Antibody side chains at a mixed hydrophobic and charged site

The site on the cyanophycin synthase-like N-terminal domain-containing protein from Eggerthellaceae sets hydrophobic side chains right beside charged ones. Leucines on a helix adjoin nonpolar strand residues, while arginines and aspartates line the same helix and nearby loops. A binder has to cover the nonpolar surface without leaving those charges cut off from both water and partners.

Target sequence: MLVLERIAVRADRISVLVRLAPGAPRRTDAALAARVVAAFPDLPRHACVNDRGSTFSAVMNDTPLPHLLEHLVISLMLRDDATPAHAVHVGTTEWLNEAEGLARVEVTYTDDLVALRALRDATAFLNDEGRE

Starting antibody Fv: VH: DVQLQESGPSLVKPSQTLSLTCSVTGDNIIINFGSWIRKFPGNRLEYMGFVLFTGRTGYNPSLKSRISITRDTSKNQYYLDLNSVTTEDTATYYCANEFNMYWGQGTLVTVSA VL: DIVLTQSPATLSVTPGNSVSLSCRASQSVRSKLHWYQQKSHESPRLLIKYASTRNSGIPSRFSGSGSGTDFTLSINSVETEDFGMYFCQQEYGSLTTFGGGTKLEIK

Structure prediction before any mutation:
Amino acid sequence: MLVLERIAVRADRISVLVRLAPGAPRRTDAALAARVVAAFPDLPRHACVNDRGSTFSAVMNDTPLPHLLEHLVISLMLRDDATPAHAVHVGTTEWLNEAEGLARVEVTYTDDLVALRALRDATAFLNDEGRE
Amino acid sequence: DVQLQESGPSLVKPSQTLSLTCSVTGDNIIINFGSWIRKFPGNRLEYMGFVLFTGRTGYNPSLKSRISITRDTSKNQYYLDLNSVTTEDTATYYCANEFNMYWGQGTLVTVSA
Amino acid sequence: DIVLTQSPATLSVTPGNSVSLSCRASQSVRSKLHWYQQKSHESPRLLIKYASTRNSGIPSRFSGSGSGTDFTLSINSVETEDFGMYFCQQEYGSLTTFGGGTKLEIK
């Protein structure tokens, strides 16, 4: 389960502190990734700086759960009709304290209402899928 | 858990300004994505508008600039002002947090001479 | 303005039977359509989000379907606690709108 502890909306980005509950998985696995891709078929093609390749597909089966959250927020913003068709969103995820399950996720946005709704919906999606 | 509570007058005279407060408790998420919705006596719901943490607002065009929604993040409150009310503004007023999709209990406001 | 038209306005049913409630949007809202229940003297309760996803704690007898402009809330084997008002809400535009509601009442 993911809990959002702090949300900051800046002029060009949203920054969120994400806490994973004790006992929640810290990382994705292939089963979760498959279920998520069924709902978000664009995810594997997201550009992503990682040590295995140039897209999210290279790491999506074994990456920090907050990193998956970042890409879900981007996917939801891109599918929103208020987002310009050529919009590019930049996201970052880092552990602040991996042992305690605390990460920072940041994404750029074009519309703060869209970004807030995307963050709400991505968090709810992961919490619902995590229960199954 | 998040709790929202509306407060303000239950009776307002025509032509006056209706002013309500929404108090949010129990939620540690600092972002207020607050909205006001009202239910008329015939059970029709009307979305009145929202205010974001950034201060950005969006208002229902039918309220013709009579509406103002503001916030005070230090108090975890947001506010509704509806100017120049008439008896047609008699309704139960709800505040809601759109981020958590929680609604307050609602407060009945009667506009009567 | 995206107009949501709910039908029927009133639906009378004997407990144990199943019903379907309709919500039609004046333009596509994709899947950004939610269903609420409101009983007398209570706040609206979220039942279904995004057309088909049941909210946490909602009984499995409630289900939603549809996309675009035509949406349905189905209640299998209506129970006595299910009577009340049902509203659809769209969240496609920056300003949301509600349907006029369907009253579910005992036959």

All structures here are computed models, and every effect on binding is predicted from them rather than measured. Binder residues carry HC or LC for the heavy or light chain, and residues without a chain label are the target's. Numbering is sequential along each chain.

At the start, HC Phe99 lies against Leu4, Ile7, Leu119 and Arg120, while HC Phe33, HC Phe50 and HC Leu52 gather around Leu113. The light chain supplies mostly polar contacts. This Fv is the first working design, the one that trials modify and are judged against until a better one takes over.

Trial 1 combines HC Phe33Glu and HC Glu98Met. The phenylalanine, in CDR-H1, rests on Leu113, and the glutamate, in CDR-H3, has a backbone hydrogen bond with Arg120. Relative to the working design, the pair leaves the predicted association about the same and is not kept. HC Met98 retains the backbone bond, while HC Glu33 only grazes Leu116. Packing on Leu113 is reduced, but new contacts, including HC Phe53 with Val9 and HC Phe99 with Leu116, may compensate.

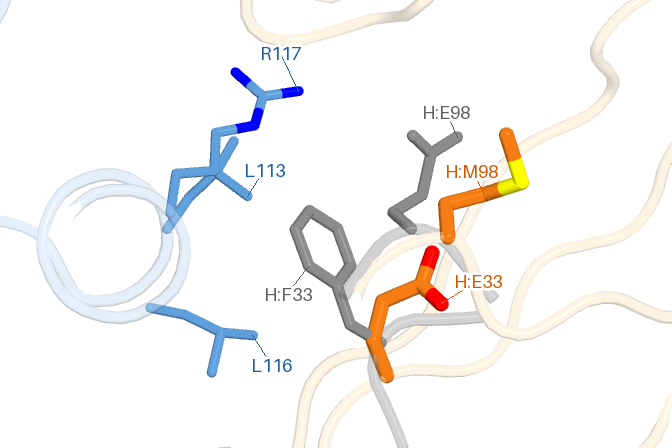
HC Phe33Glu and HC Glu98Met near Leu113, Leu116 and Arg117, with old side chains gray, new ones orange and target residues blue. Each close-up shows one of several predicted models, with close polar atoms joined by dashes; the text goes by what most predictions agree on, which may be fewer bonds.

Trial 2 makes HC Arg56Lys and LC Ser94Leu. The CDR-H2 arginine forms salt bridges with Asp111 and Asp112, and the CDR-L3 serine brushes Leu113 and Arg117. The predicted verdict is a greatly impaired binder. The model cannot place it reliably, so no new contacts can be read. Lysine keeps the charge but lacks arginine's broad hydrogen-bonding group, which may matter here, though the leucine could also be responsible.

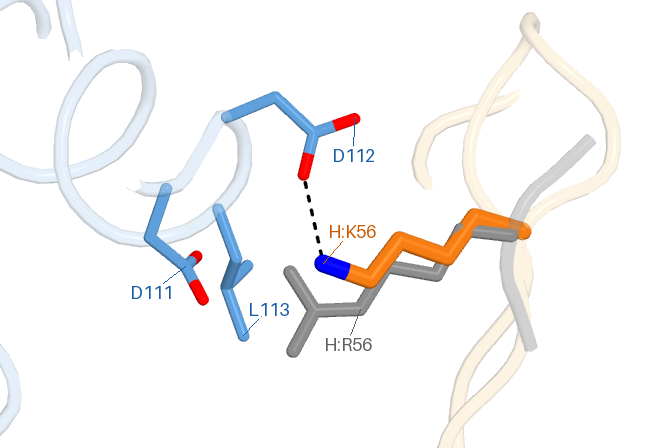
HC Arg56Lys with target Asp111, Asp112 and Leu113.

Trial 3 pairs HC Leu52Tyr with LC Gly93Ser. The CDR-H2 leucine sits against Asp112, Leu113 and Leu116, and the glycine has a backbone hydrogen bond with Arg117. After these replacements, the predicted affinity is far lower. No dependable binding arrangement emerges. Tyrosine may be too bulky for the leucine's place, but its effect cannot be separated from the serine's.

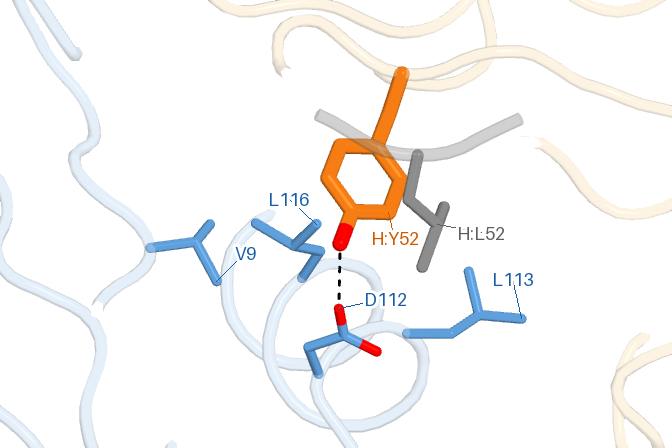
HC Leu52Tyr with target Val9, Asp112, Leu113 and Leu116.

Trial 4 takes HC Leu52Tyr with LC Tyr92Trp, replacing a CDR-L3 tyrosine that touches and hydrogen-bonds to Asp81. Compared with the working design, this greatly weakens the modelled association. Again the complex is too uncertain to interpret. Two poor results sharing HC Tyr52 cast suspicion on it, although neither isolates it.

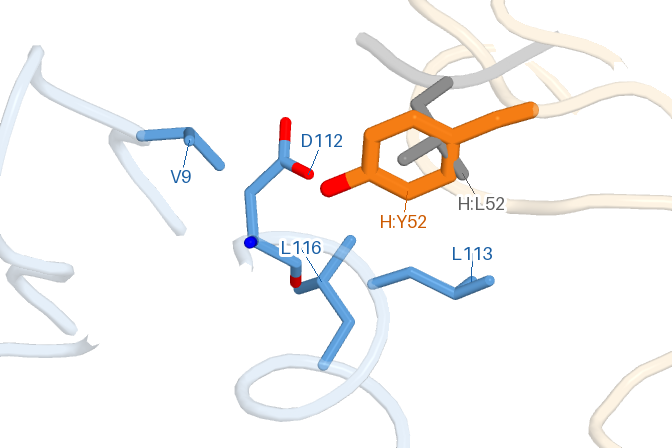
HC Leu52Tyr beside Val9, Asp112, Leu113 and Leu116 of the target.

Trial 5 introduces HC Glu98Phe and LC Tyr92Leu, at the positions that hydrogen-bond to Arg120 and Asp81 respectively. The computed verdict is an impaired binder. HC Phe98 leans on Arg120 without the backbone bond, and LC Leu92 only skims Asp81 and Arg117. LC Glu91 also loses its salt bridge and packing with Arg117. The loss of these polar links probably outweighs the new ring contact.

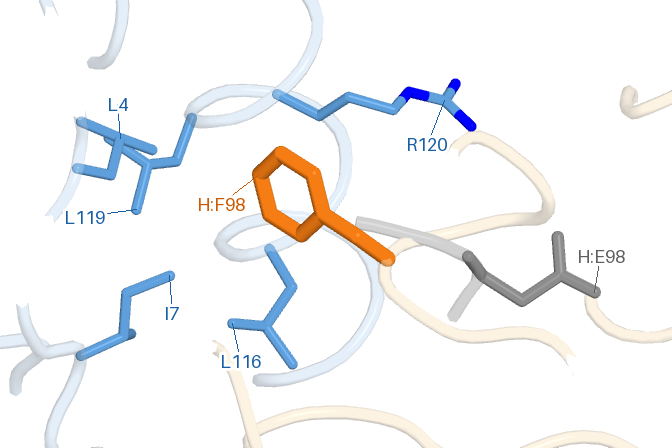
HC Glu98Phe with Leu4, Ile7, Leu116, Leu119 and Arg120, the old binder overlaid on the new pose.

Trial 6 makes LC Glu91Asp and LC Gly93Ala in CDR-L3. The glutamate forms salt bridges with Arg117 and Arg120, and both residues have backbone hydrogen bonds with Arg117. Afterward, the expected affinity is about the same, so the starting Fv remains the working design. The shorter LC Asp91 keeps only the Arg120 bridge, and LC Ala93 preserves its backbone bond. LC Lys32 switches from Asp80 to Asp121, suggesting that this charged network can rearrange at little cost.

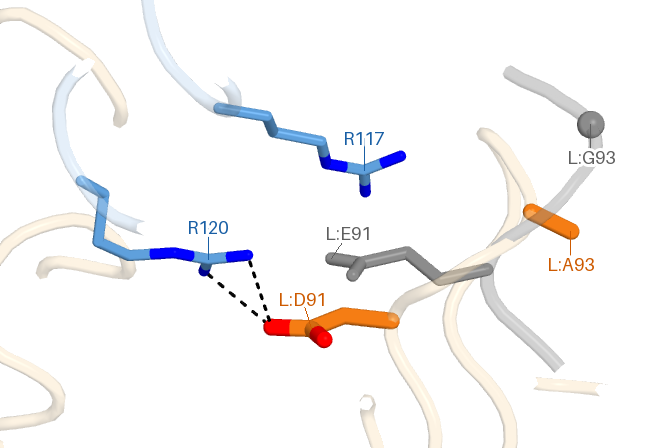
LC Glu91Asp and LC Gly93Ala with target Arg117 and Arg120.

Trial 7 combines HC Asn32Leu with LC Glu91Asp. The CDR-H1 asparagine has no lasting target contact, while the glutamate engages both arginines. Relative to the working design, the pair strengthens the predicted association, and both replacements are carried forward. LC Asp91 bridges to Arg120 and keeps the backbone bond with Arg117. HC Phe99 gains Leu116, but LC Arg30 and LC Lys32 lose their bridges to Asp81 and Asp80 and end up near target arginines. The contacts do not clearly explain the gain. HC Leu32 makes no steady contact either, so any contribution is presumably indirect, perhaps through loop shape.

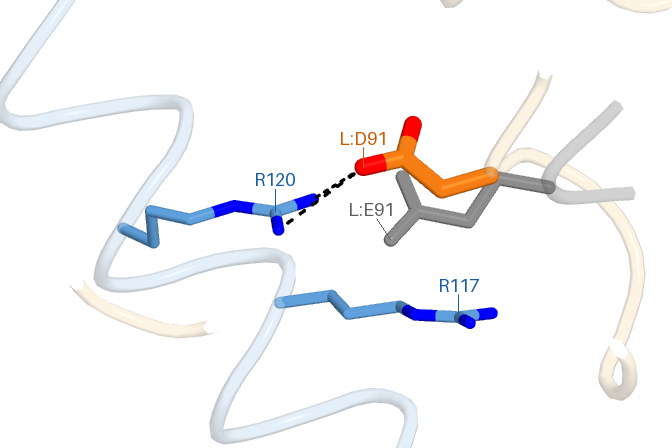
LC Glu91Asp with target Arg117 and Arg120.

Trial 8 makes HC Phe99Tyr and LC Ser94Arg. The CDR-H3 phenylalanine nestles among Leu4, Ile7, Leu116, Leu119 and Arg120, whereas the serine hardly reaches Leu113 and Arg117. The verdict from modelling is a severely impaired binder. HC Tyr99 retains only Leu4 and Arg120. LC Arg94 adds a salt bridge to Asp111, packing on Leu113 and a backbone bond with Arg117. The likelier cause is the tyrosine hydroxyl, which is costly to bury among hydrocarbon side chains.

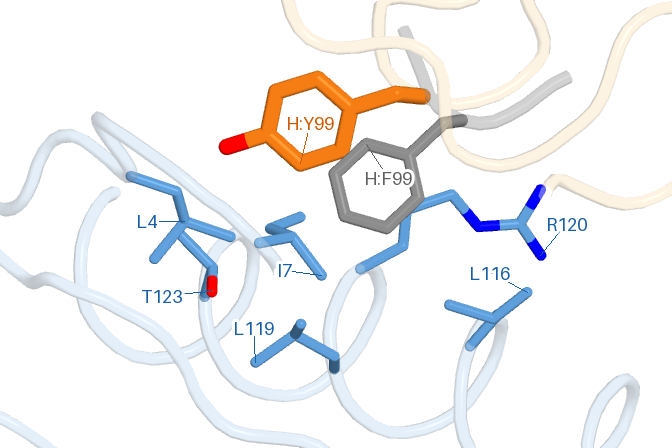
HC Phe99Tyr with target Leu4, Ile7, Leu116, Leu119 and Arg120.

Trial 9 pairs HC Phe50Thr with LC Tyr50Ser. The CDR-H2 ring touches Leu113, and the CDR-L2 ring lies on Asp121 and Ala124, hydrogen-bonding to the aspartate. With both replaced, the computed affinity is much lower. No trustworthy pose results. Small polar side chains probably cannot fill the space these rings occupy, though either loss could dominate.

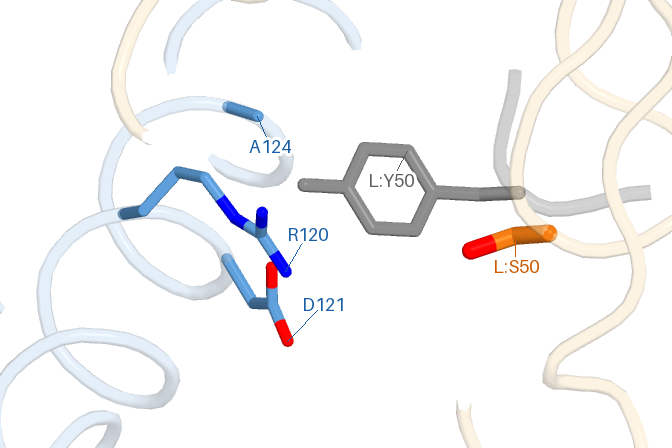
LC Tyr50Ser with Arg120, Asp121 and Ala124, the variant overlaid on the earlier design's pose.

Trial 10 combines HC Met101Phe with LC Ser94Arg. In the working design, the CDR-H3 methionine has no persistent target contact, and the serine still just brushes Leu113 and Arg117. The pair strengthens the modelled association and joins the working design. HC Phe101 lies against Arg120, a favorable kind of partner for an aromatic ring. LC Arg94 again engages Asp111, Leu113 and Arg117. LC Tyr50 gains a hydrogen bond to Arg120, while LC Tyr92 loses its bond to Asp81. Either replacement may supply the gain, and the result points further toward HC Tyr99 as the problem in trial 8.

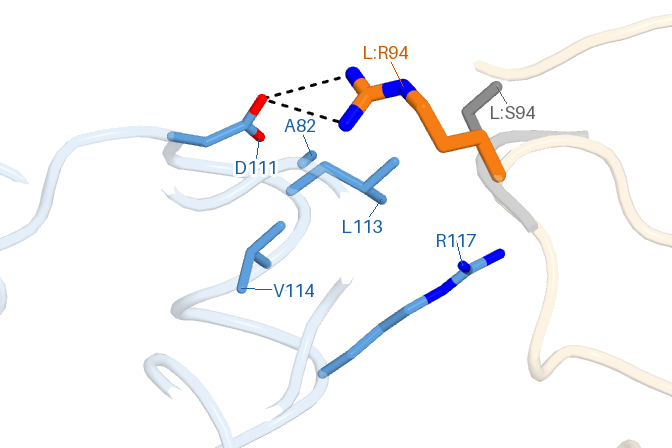
LC Ser94Arg with target Asp111, Leu113, Val114 and Arg117.

Trial 11 makes HC Arg56His and LC Tyr50His. The arginine bridges to Asp111 and Asp112, and the tyrosine hydrogen-bonds to Arg120 and Asp121 while covering Ala124. The prediction is a greatly impaired binder. The pose shifts, HC His56 touches and hydrogen-bonds to Asp112 without a salt bridge, and LC His50 has no stable contact. Histidine is shorter than either original and mostly neutral, so it plausibly cannot reproduce their reach or the arginine's charge.

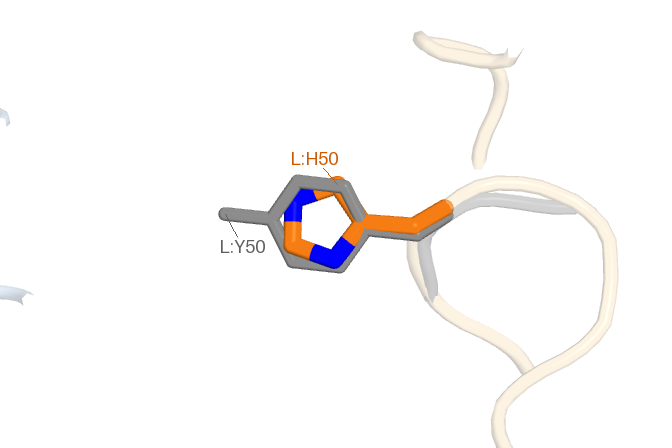
LC Tyr50His, the old binder overlaid on the new pose, with no target residue near enough to draw.

Trial 12 takes HC Phe33Glu with LC Arg30Gly. The phenylalanine now touches Leu113 and Arg117, and the CDR-L1 arginine lies against the like-charged Arg79. After these replacements, the predicted affinity is lower. Neither new residue holds a target contact. Lost packing seems to outweigh any relief of repulsion, and glycine may loosen the loop. Since HC Glu33 is tolerated in trial 1, its cost, if any, may depend on its neighbors.

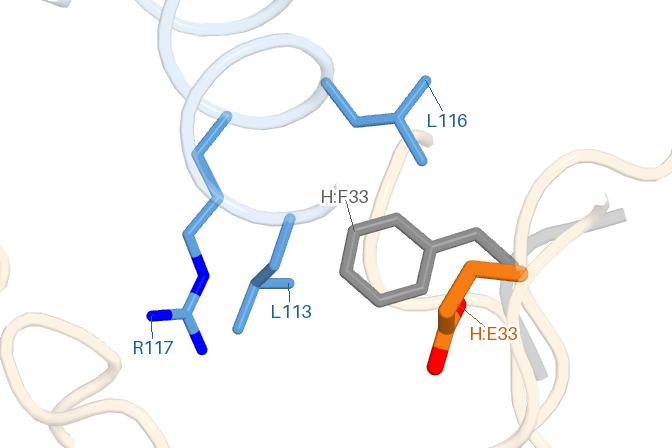
HC Phe33Glu with target Leu113, Leu116 and Arg117.

Trial 13 makes LC Asp91Leu and LC Arg94Tyr, replacing the salt-bridge partners of Arg120 and Asp111. Relative to the working design, the computed association hardly changes, and the pair is not adopted. LC Leu91 only grazes Arg120, while LC Tyr94 keeps the Leu113 packing and the backbone bond with Arg117. HC Glu98 gains a bridge to Arg117, and LC Lys32 no longer crowds the target's arginines, which may offset the lost bridges.

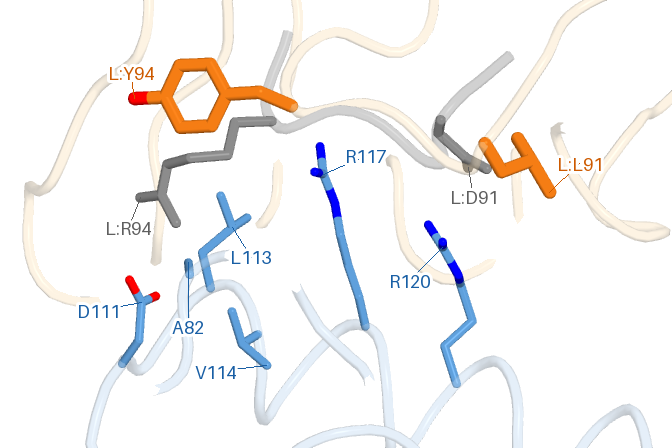
LC Arg94Tyr and LC Asp91Leu with target Asp111, Leu113, Arg117 and Arg120.

Trial 14 pairs HC Phe53Ile with LC Gly93Ala. The CDR-H2 phenylalanine has no consistent target contact, and the glycine has its backbone bond with Arg117. The predicted verdict is an improved binder, and both replacements are kept. HC Ile53 meets Val9, and LC Ala93 maintains the backbone bond. A branched aliphatic side chain fitting against valine is a plausible explanation, although the alanine may contribute too.

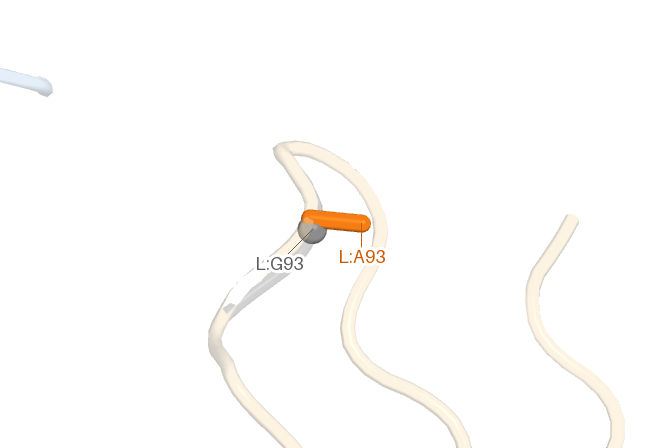
LC Gly93Ala, with no target residue near enough to draw.

The best design overall carries HC Asn32Leu, HC Phe53Ile, HC Met101Phe, LC Glu91Asp, LC Gly93Ala and LC Ser94Arg. It is predicted to bind far better than the starting Fv, and its interface is modelled with confidence.

Final design: VH: DVQLQESGPSLVKPSQTLSLTCSVTGDNIIILFGSWIRKFPGNRLEYMGFVLITGRTGYNPSLKSRISITRDTSKNQYYLDLNSVTTEDTATYYCANEFNFYWGQGTLVTVSA VL: DIVLTQSPATLSVTPGNSVSLSCRASQSVRSKLHWYQQKSHESPRLLIKYASTRNSGIPSRFSGSGSGTDFTLSINSVETEDFGMYFCQQDYARLTTFGGGTKLEIK

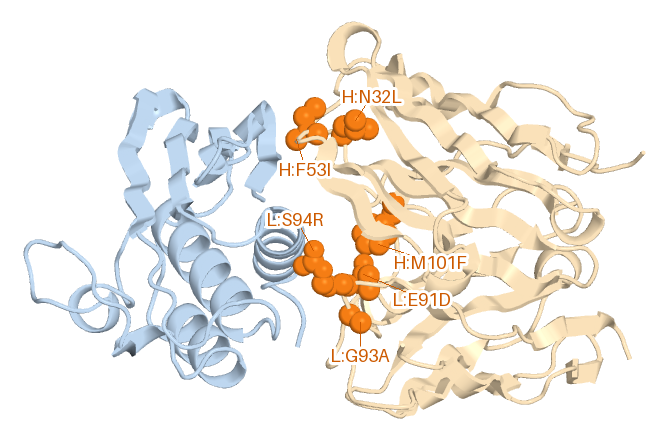
The whole final complex, with the target pale blue, the binder pale orange and side chains that differ from the start as orange spheres.

The predictions favor a hydrophobic heavy-chain center: phenylalanine at HC 99 among Leu4, Ile7, Leu116 and Leu119, leucine at HC 52 and aromatic rings at HC 33 and HC 50 around Leu113, and isoleucine at HC 53 against Val9. Around that center, they favor arginine at HC 56 for Asp112, tyrosine at LC 50 for Arg120 and Asp121, phenylalanine at HC 101 against Arg120, and backbone hydrogen bonds between CDR-L3 and Arg117. Arginine or tyrosine at LC 94 can cover Leu113, and the charges at LC 91 and LC 94 appear dispensable when replaced together.

The predictions argue against a hydroxyl at HC 99, a bulky ring at HC 52, shorter substitutes for HC Arg56, and shrinking the rings at position 50 of the two chains. Because every trial changes two residues, each of these preferences remains an inference.